# Editing a nanobody against an Actinomycetota toxin

The nanobody covers a patch of an Actinomycetota toxin where hydrophobic strands lie beside the polar end of a helix and several loops.

Target: MAIEWATSADKHGIDRDDALHAIENAVYVEQEFDEPRVPGHSKPWLFIGPPRTLGGPLLEVMVEIVPPRGMVVFHVMQARQKHLDRMKDQP

Starting binder: QLQLVESGGGLVQAGGSMRLSCAASRNISNLNMGWHRQAPGKQRELVAKISRTYIFYADSVKGRFTISRDNTKNTVYLQMNSLKVEDTAVYYCAAFDIKSLGSYWGQGTQVTVSS

Here is the predicted structure of the unmutated complex.
């Protein structure tokens, strides 16, 4: 898995290791959940998962998938309620 | 490719207990695995999830259900205690593999809780 980081991923000051932990241990994954960041790019995926600190607030992590199995992380922050409300029918 | 097979469902009295099993066709140690359920006429909902370092429970089952796994048997369990009629549903095992970005579902097992 190749992981690249856009500068926007650092905007909210979340440690990249916490973002990786949230992706790896996601409680929710939604494929192609929103419009592309840039015309011609793929629709992003949403991961919701925990930081490394036990009991810490869930994080939302948004990525563009780069075939065959790479990703660019472009958004990381504490999960907002609007995205927590999506958690229904995904593995 | 990953196959998931649930077992252990059936009829149980309210207040009773039941354990579901989900056998996987390959090693599960690096998979995010979980249980979902779907009651008649309702949307399927997440019940519990287990990863290498994290366990999650829906609020409706906290304190009553316990998810666990046995990596040597490639099996995930859901221990359901203090069952309520509202827990009646088809229970599905699910897995997500971050390495392949693949999602997998079992066929489901019926749990019926009678009053």
């Amino acid at each position: 898995m190749a992981i690249e980081w856009a500068t926007s991923a650092d905007k909210h000051g979340i440690d990249r290791d916490d973002a990786l932990h949230a992706i790896e241990n996601a409680v929710y994954v939604e494929q192609e959940f929103d419009e592309p960041r840039v015309p011609g790019h793929s629709k992003p995926w949403l991961f919701i998962g925990p930081p490394r600190t036990l009991g810490g607030p869930l994080l939302e992590v948004m990525v563009e998938i780069v075939p065959p199995r790479g990703m660019v992380v472009f958004h990381v922050m504490q999960a907002r309620q609007k995205h927590l409300d999506r958690m229904k029918d995904q593995p | 490719q990953l196959q998931l097979v649930e077992s252990g469902g059936g009829l149980v009295q309210a207040g009773g207990s039941m354990r579901l099993s989900c056998a996987a066709s390959r090693n599960i140690s690096n998979l995010n695995m979980g249980w979902h359920r779907q009651a008649p006429g309702k949307q399927r909902e997440l019940v519990a999830k287990i990863s290498r370092t994290y366990i999650f429970y829906a609020d409706s089952v906290k304190g009553r259900f316990t998810i666990s796994r046995d990596n040597t048997k490639n099996t995930v369990y859901l221990q359901m205690n203090s069952l309520k009629v509202e827990d009646t549903a088809v229970y599905y095992c699910a897995a997500f593999d971050i390495k392949s970005l693949g999602s997998y579902w079992g066929q489901g097992t019926q749990v019926t809780v009678s009053s």

All structures and binding outcomes here are computed predictions, not measurements. Each variant edits the baseline, the best binder so far. Numbering is sequential along each chain, not an antibody scheme.

## 1. Lys49Ile/Arg52Lys

Does Lys49Ile/Arg52Lys leave predicted binding better or worse?

Result: Far worse, with no reliable pose. In CDR2, Lys49 touches target Val27 and hydrogen-bonds to its backbone, a bond isoleucine's side chain cannot make. Arg52 only grazes the target, so position 49 is the likelier cause.

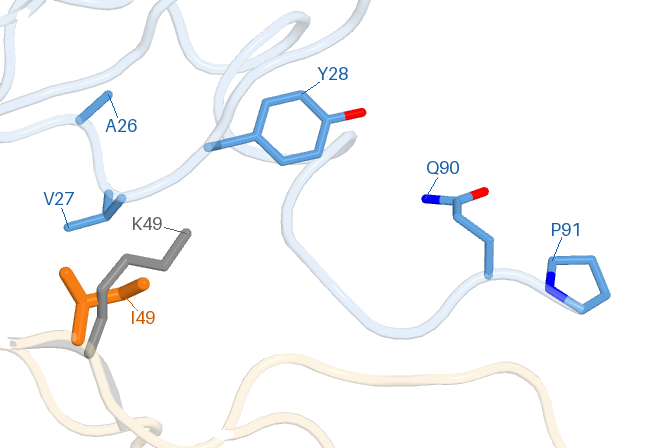
Lys49Ile near target Val27, with the old side chain gray, the new orange and target residues blue. In every panel, a dashed line is a polar contact in that particular model; the text follows the consensus of the predictions, so the two can differ.

## 2. Leu101Gln/Ser103Val

Does Leu101Gln/Ser103Val reduce predicted affinity?

Result: Yes, sharply, and no convincing complex forms. CDR3's Leu101 nestles against target Met1, Trp45 and Ile65, a greasy patch that probably suits polar glutamine poorly. Ser103 merely brushes target Gln31.

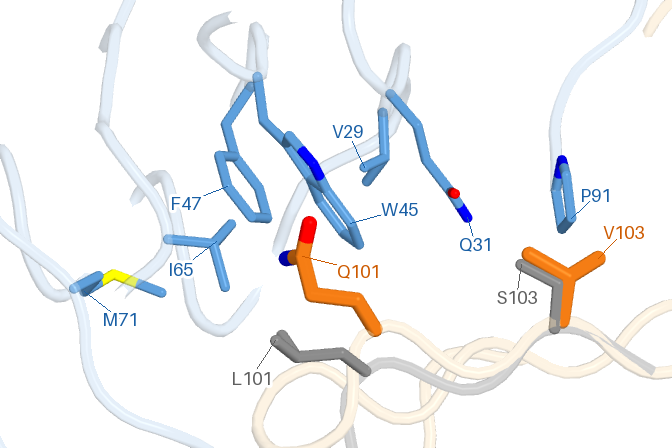
Leu101Gln/Ser103Val laid onto the earlier pose, near target Gln31, Trp45 and Ile65.

## 3. Ser51Asn

Is Ser51Asn enhancing, neutral or detrimental for modelled affinity?

Result: Strongly detrimental. Both residues hydrogen-bond from CDR2 to target Asn25, but binder Asn32 stops resting against Asn25. The longer side chain may crowd this polar cluster.

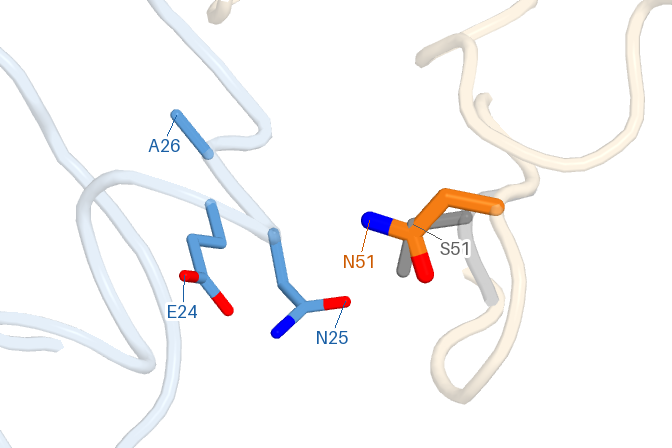
Ser51Asn beside target Glu24, Asn25 and Ala26.

## 4. Tyr54Arg

How does Tyr54Arg stack up against the baseline on predicted binding?

Result: Behind it. CDR2's Tyr54 lies against target Val27 and Pro50. Arginine keeps Pro50, reaches target His21 and Leu54, and hydrogen-bonds to the target backbone at Pro51 and Arg52. These gains apparently cannot replace a ring covering Val27.

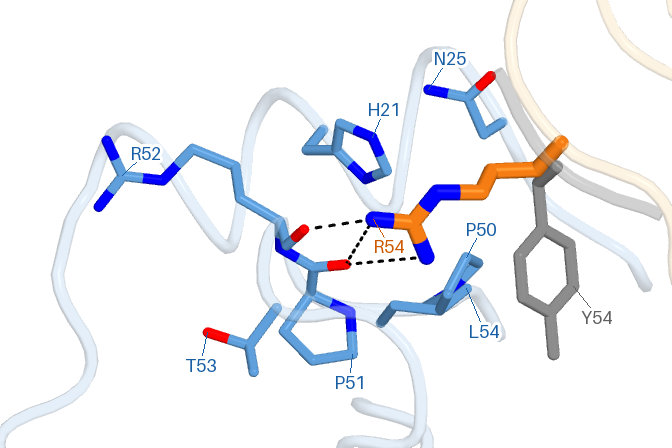
Tyr54Arg with target His21, Pro50, Pro51 and Arg52.

## 5. Phe56Tyr/Gly102Glu

What happens to predicted binding with Phe56Tyr/Gly102Glu?

Result: It is roughly unchanged, so the baseline stays. Tyrosine preserves the CDR2 ring against target Val27 and also reaches Met87. Neither residue at CDR3 position 102 holds a lasting contact.

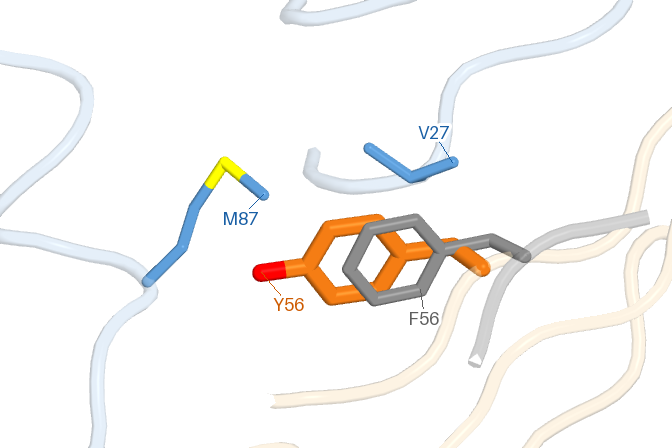
Phe56Tyr beside target Val27 and Met87.

## 6. Lys49Val/Tyr54Leu

Does Lys49Val/Tyr54Leu leave computed binding unchanged?

Result: No, it falls steeply, with no dependable pose. Both original residues touch target Val27. Losing lysine's hydrogen bond, tyrosine's broad ring or both could be responsible.

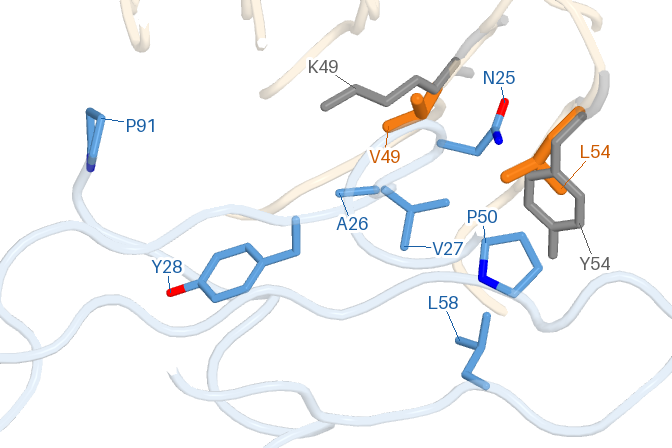
Lys49Val/Tyr54Leu near target Val27, Pro50 and Leu58.

## 7. Ile98Leu

Is predicted binding better or worse with Ile98Leu?

Result: Better, and this becomes the baseline. In CDR3, leucine keeps isoleucine's contacts with target Ile23 and Phe47 and adds Met1 and Glu24. Branching farther from the backbone seems to fit this surface more closely.

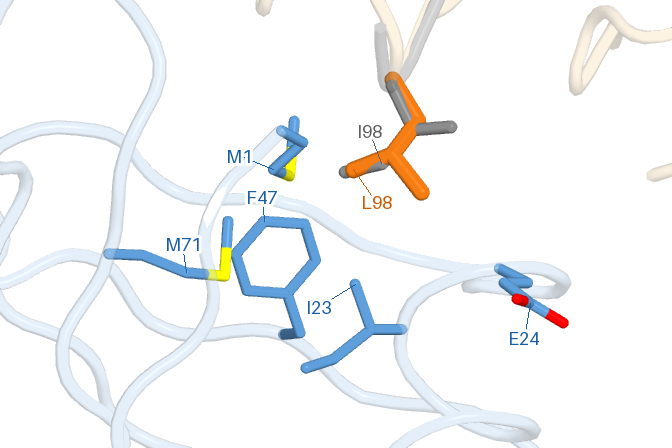
Ile98Leu among target Met1, Ile23, Glu24 and Phe47.

## 8. Arg52Lys/Lys99Glu

Does Arg52Lys/Lys99Glu lower expected affinity?

Result: No, it seems to rise, and both edits carry forward. Before and after, position 52 only skims target Asn25, and CDR3 position 99 skims target Met1 and Arg69. Glutamate may complement Arg69's positive charge, but neither edit is tested alone.

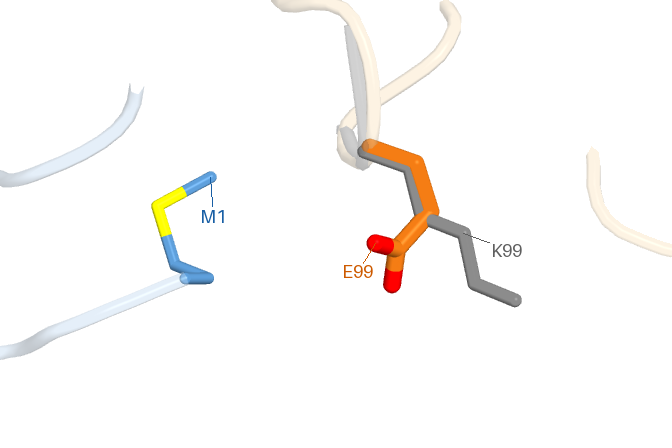
Lys99Glu near target Met1.

## 9. Lys52Asp/Ser100Tyr

For predicted affinity, is Lys52Asp/Ser100Tyr enhancing, neutral or detrimental?

Result: Detrimental. In CDR3, tyrosine leans on target Arg69, which serine hardly reaches, while position 52 stays marginal to target Asn25. The contacts do not explain the loss.

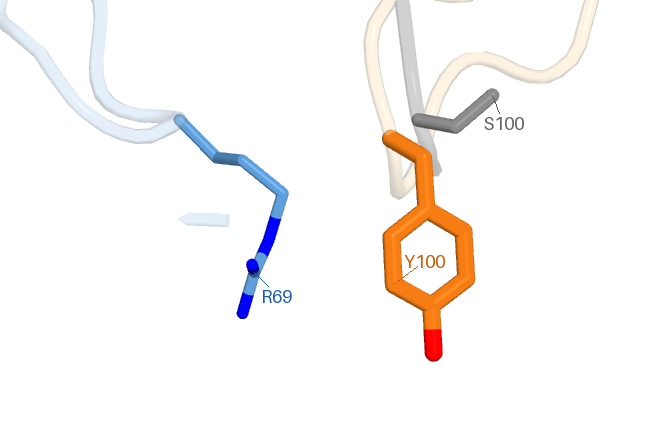
Ser100Tyr beside target Arg69.

## 10. Tyr54Ile/Ser100Trp

How does Tyr54Ile/Ser100Trp compare with the baseline on modelled binding?

Result: Far behind. Tyr54 now spans target Val27, Pro50 and Leu58; isoleucine keeps only Pro50 and picks up Asn25. Tryptophan meets target Arg69. Lost hydrophobic cover, bulk at position 100 or both may hurt.

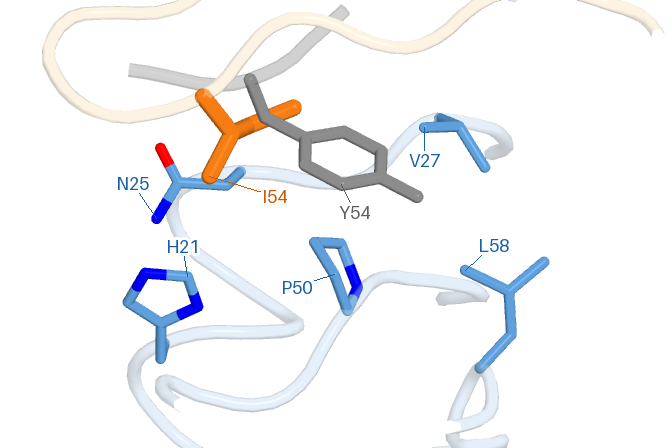
Tyr54Ile with target Asn25, Val27, Pro50 and Leu58.

## 11. Glu99Asp/Ser103Arg

What does Glu99Asp/Ser103Arg do to predicted binding?

Result: It gets much weaker. Aspartate loses glutamate's faint contacts, while arginine hydrogen-bonds to the target backbone at Val29 and Pro91. The binder repositions, gaining other contacts but breaking the bonds from Asn32 to target Glu24 and from Ser51 to target Asn25. Those losses plausibly outweigh the gains.

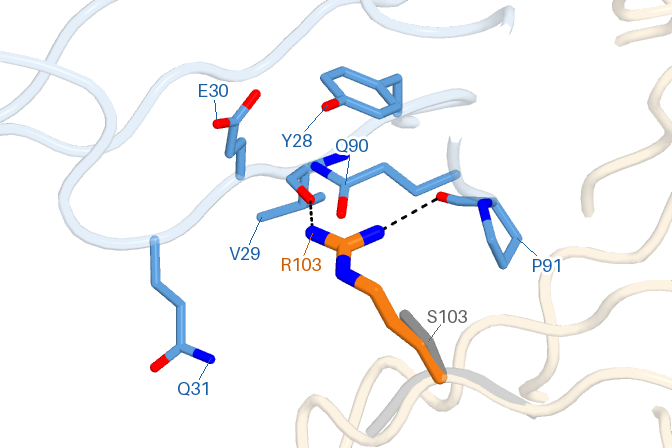
Ser103Arg near target Val29, Gln90 and Pro91, with the old binder laid onto the new pose.

## 12. Ser51Ala/Tyr54Gly

Is computed binding unchanged by Ser51Ala/Tyr54Gly?

Result: No, it drops greatly. Alanine forfeits the hydrogen bond to target Asn25, and glycine uncovers target Val27, Pro50 and Leu58. Binder Leu98 also leaves target Met1. A new bond from binder Thr53's backbone to Asn25 apparently cannot compensate.

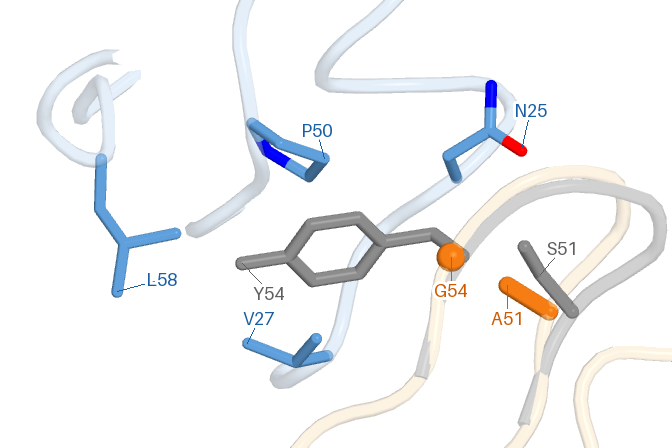
Ser51Ala/Tyr54Gly near target Asn25, Val27, Pro50 and Leu58.

## 13. Leu101Val/Ser103Asp

Does Leu101Val/Ser103Asp make predicted binding better or worse?

Result: Far worse, with no trustworthy pose. Valine is hydrophobic but may be too short to bridge target Met1, Trp45 and Ile65. The added charge near target Gln31 could also contribute.

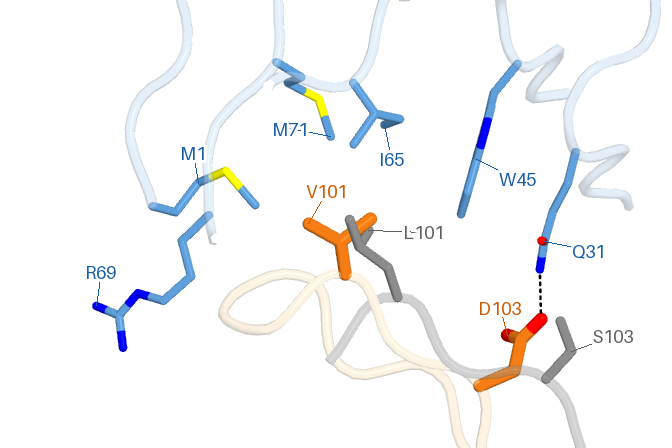
Leu101Val/Ser103Asp with target Met1, Gln31, Trp45 and Ile65.

## 14. Thr53Asn/Phe56Tyr

Does Thr53Asn/Phe56Tyr reduce modelled affinity?

Result: No, it appears to increase, and both edits join the baseline. In CDR2, Asn53 rests against target Asn25 and bonds to it through its own backbone, replacing threonine's side-chain bond. Tyr56 keeps phenylalanine's contacts with target Val27, Leu58 and Met87, and binder Leu46 now reaches Val27. Variant 5's level outcome hints that position 53 matters more, though the background differs.

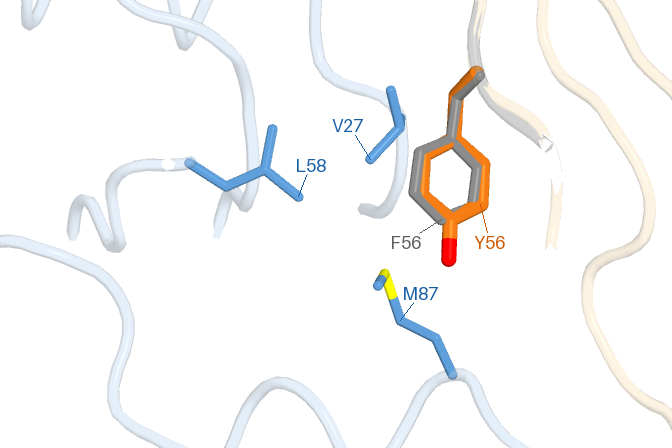
Phe56Tyr beside target Val27, Leu58 and Met87.

## 15. Asn32Val/Asn53Leu

How would you classify Asn32Val/Asn53Leu for predicted affinity: enhancing, neutral or detrimental?

Result: Severely detrimental. CDR1's Asn32 hydrogen-bonds to the target backbone at Glu24 and Ala26, whereas valine simply touches Val27. Leu53 stays against target Asn25 without a bond. The binder moves, and its Leu46 loses a backbone bond to target Met87, suggesting that the polar links hold the pose.

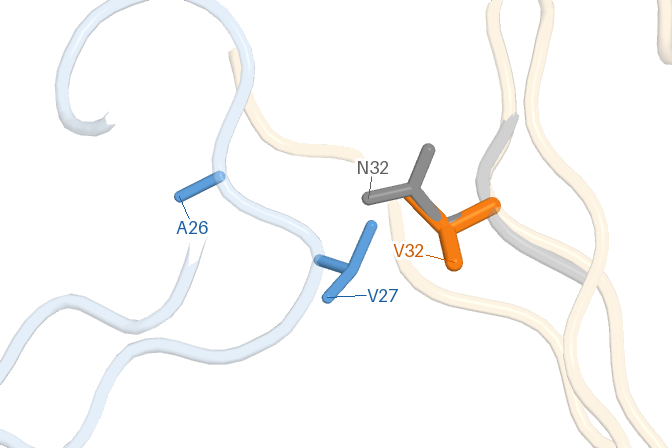
Asn32Val near target Ala26 and Val27, with the old binder laid onto the new pose.

## 16. Asn32Leu/Asn53Thr

Where does Asn32Leu/Asn53Thr stand against the baseline on predicted binding?

Result: Far behind. Leucine touches target Ala26 and Val27 but lacks asparagine's hydrogen bonds, and binder Leu46 lets go of target Met87. Thr53 restores the starting residue and still bonds to target Asn25, so suspicion falls mainly on position 32.

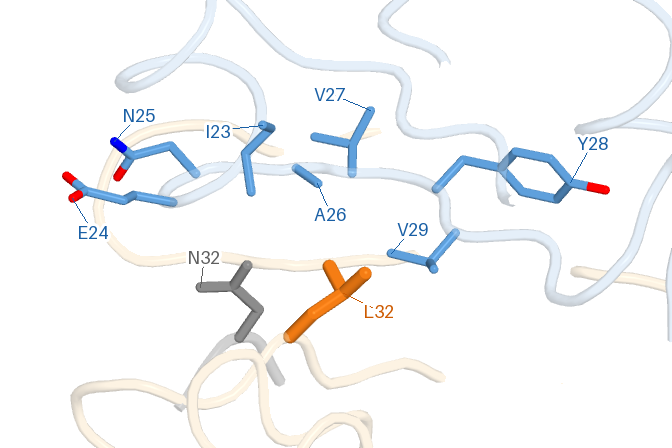
Asn32Leu beside target Glu24, Asn25, Ala26 and Val27.

## 17. Ser51Thr/Ser103Asn

What happens to expected binding if we choose Ser51Thr/Ser103Asn?

Result: Little changes, and the baseline stays. Threonine retains a hydroxyl and the bond to target Asn25, with which binder Asn53 gains another bond. Position 103 still only brushes target Gln31.

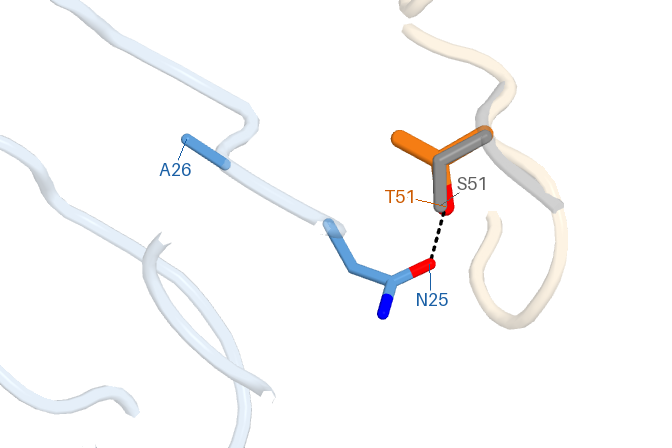
Ser51Thr beside target Asn25 and Ala26.

## 18. Ser51Thr/Asp97Ser

Does Ser51Thr/Asp97Ser leave predicted binding unchanged?

Result: No, it goes up, and both edits are kept. Threonine again bonds to target Asn25, while binder framework residues Gln43 and Arg44 gain contacts with target Gln90. Comparison with variant 17 suggests a role for Asp97Ser, presumably indirect, since neither residue at this CDR3 position steadily touches the target.

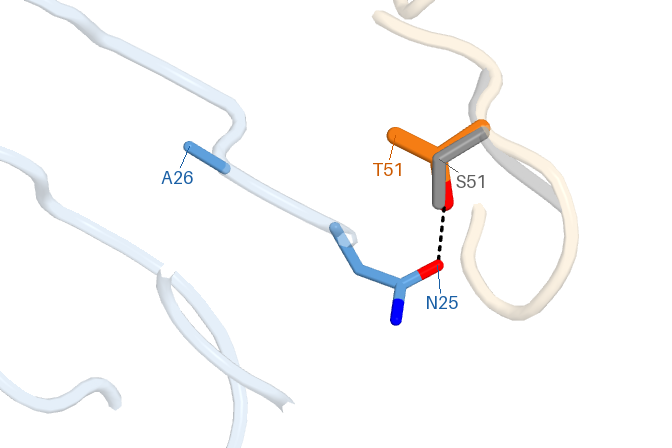
Ser51Thr with target Asn25 and Ala26.

## What this target wants

Variant 18 is the best design, predicted to bind far better than the start. It carries Ser51Thr/Arg52Lys/Thr53Asn/Phe56Tyr/Asp97Ser/Ile98Leu/Lys99Glu.

Final binder: QLQLVESGGGLVQAGGSMRLSCAASRNISNLNMGWHRQAPGKQRELVAKITKNYIYYADSVKGRFTISRDNTKNTVYLQMNSLKVEDTAVYYCAAFSLESLGSYWGQGTQVTVSS

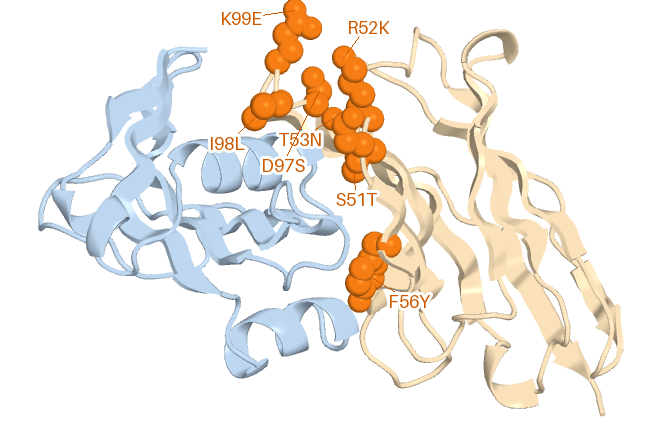
The final complex, with the target pale blue, the binder pale orange and side chains that differ from the start as orange spheres.

The predictions favor polar partners around target Glu24 to Ala26: asparagine at binder positions 32 and 53, and a small hydroxyl side chain at 51. Around target Val27, they favor binder Lys49 and aromatic rings at 54 and 56. In CDR3, Phe96, Leu98 and Leu101 cover the hydrophobic surface around target Met1, Ile23, Trp45 and Phe47, while the framework holds the target's tail from Met87 to Gln90.

They disfavor aliphatic replacements at binder positions 32 and 49, asparagine at 51, losing the ring at 54, bulk at 100, and shorter or polar residues at 101, although most of this evidence comes from paired edits. Extra contacts seem a poor trade when they disturb the hydrogen bonds around target Asn25.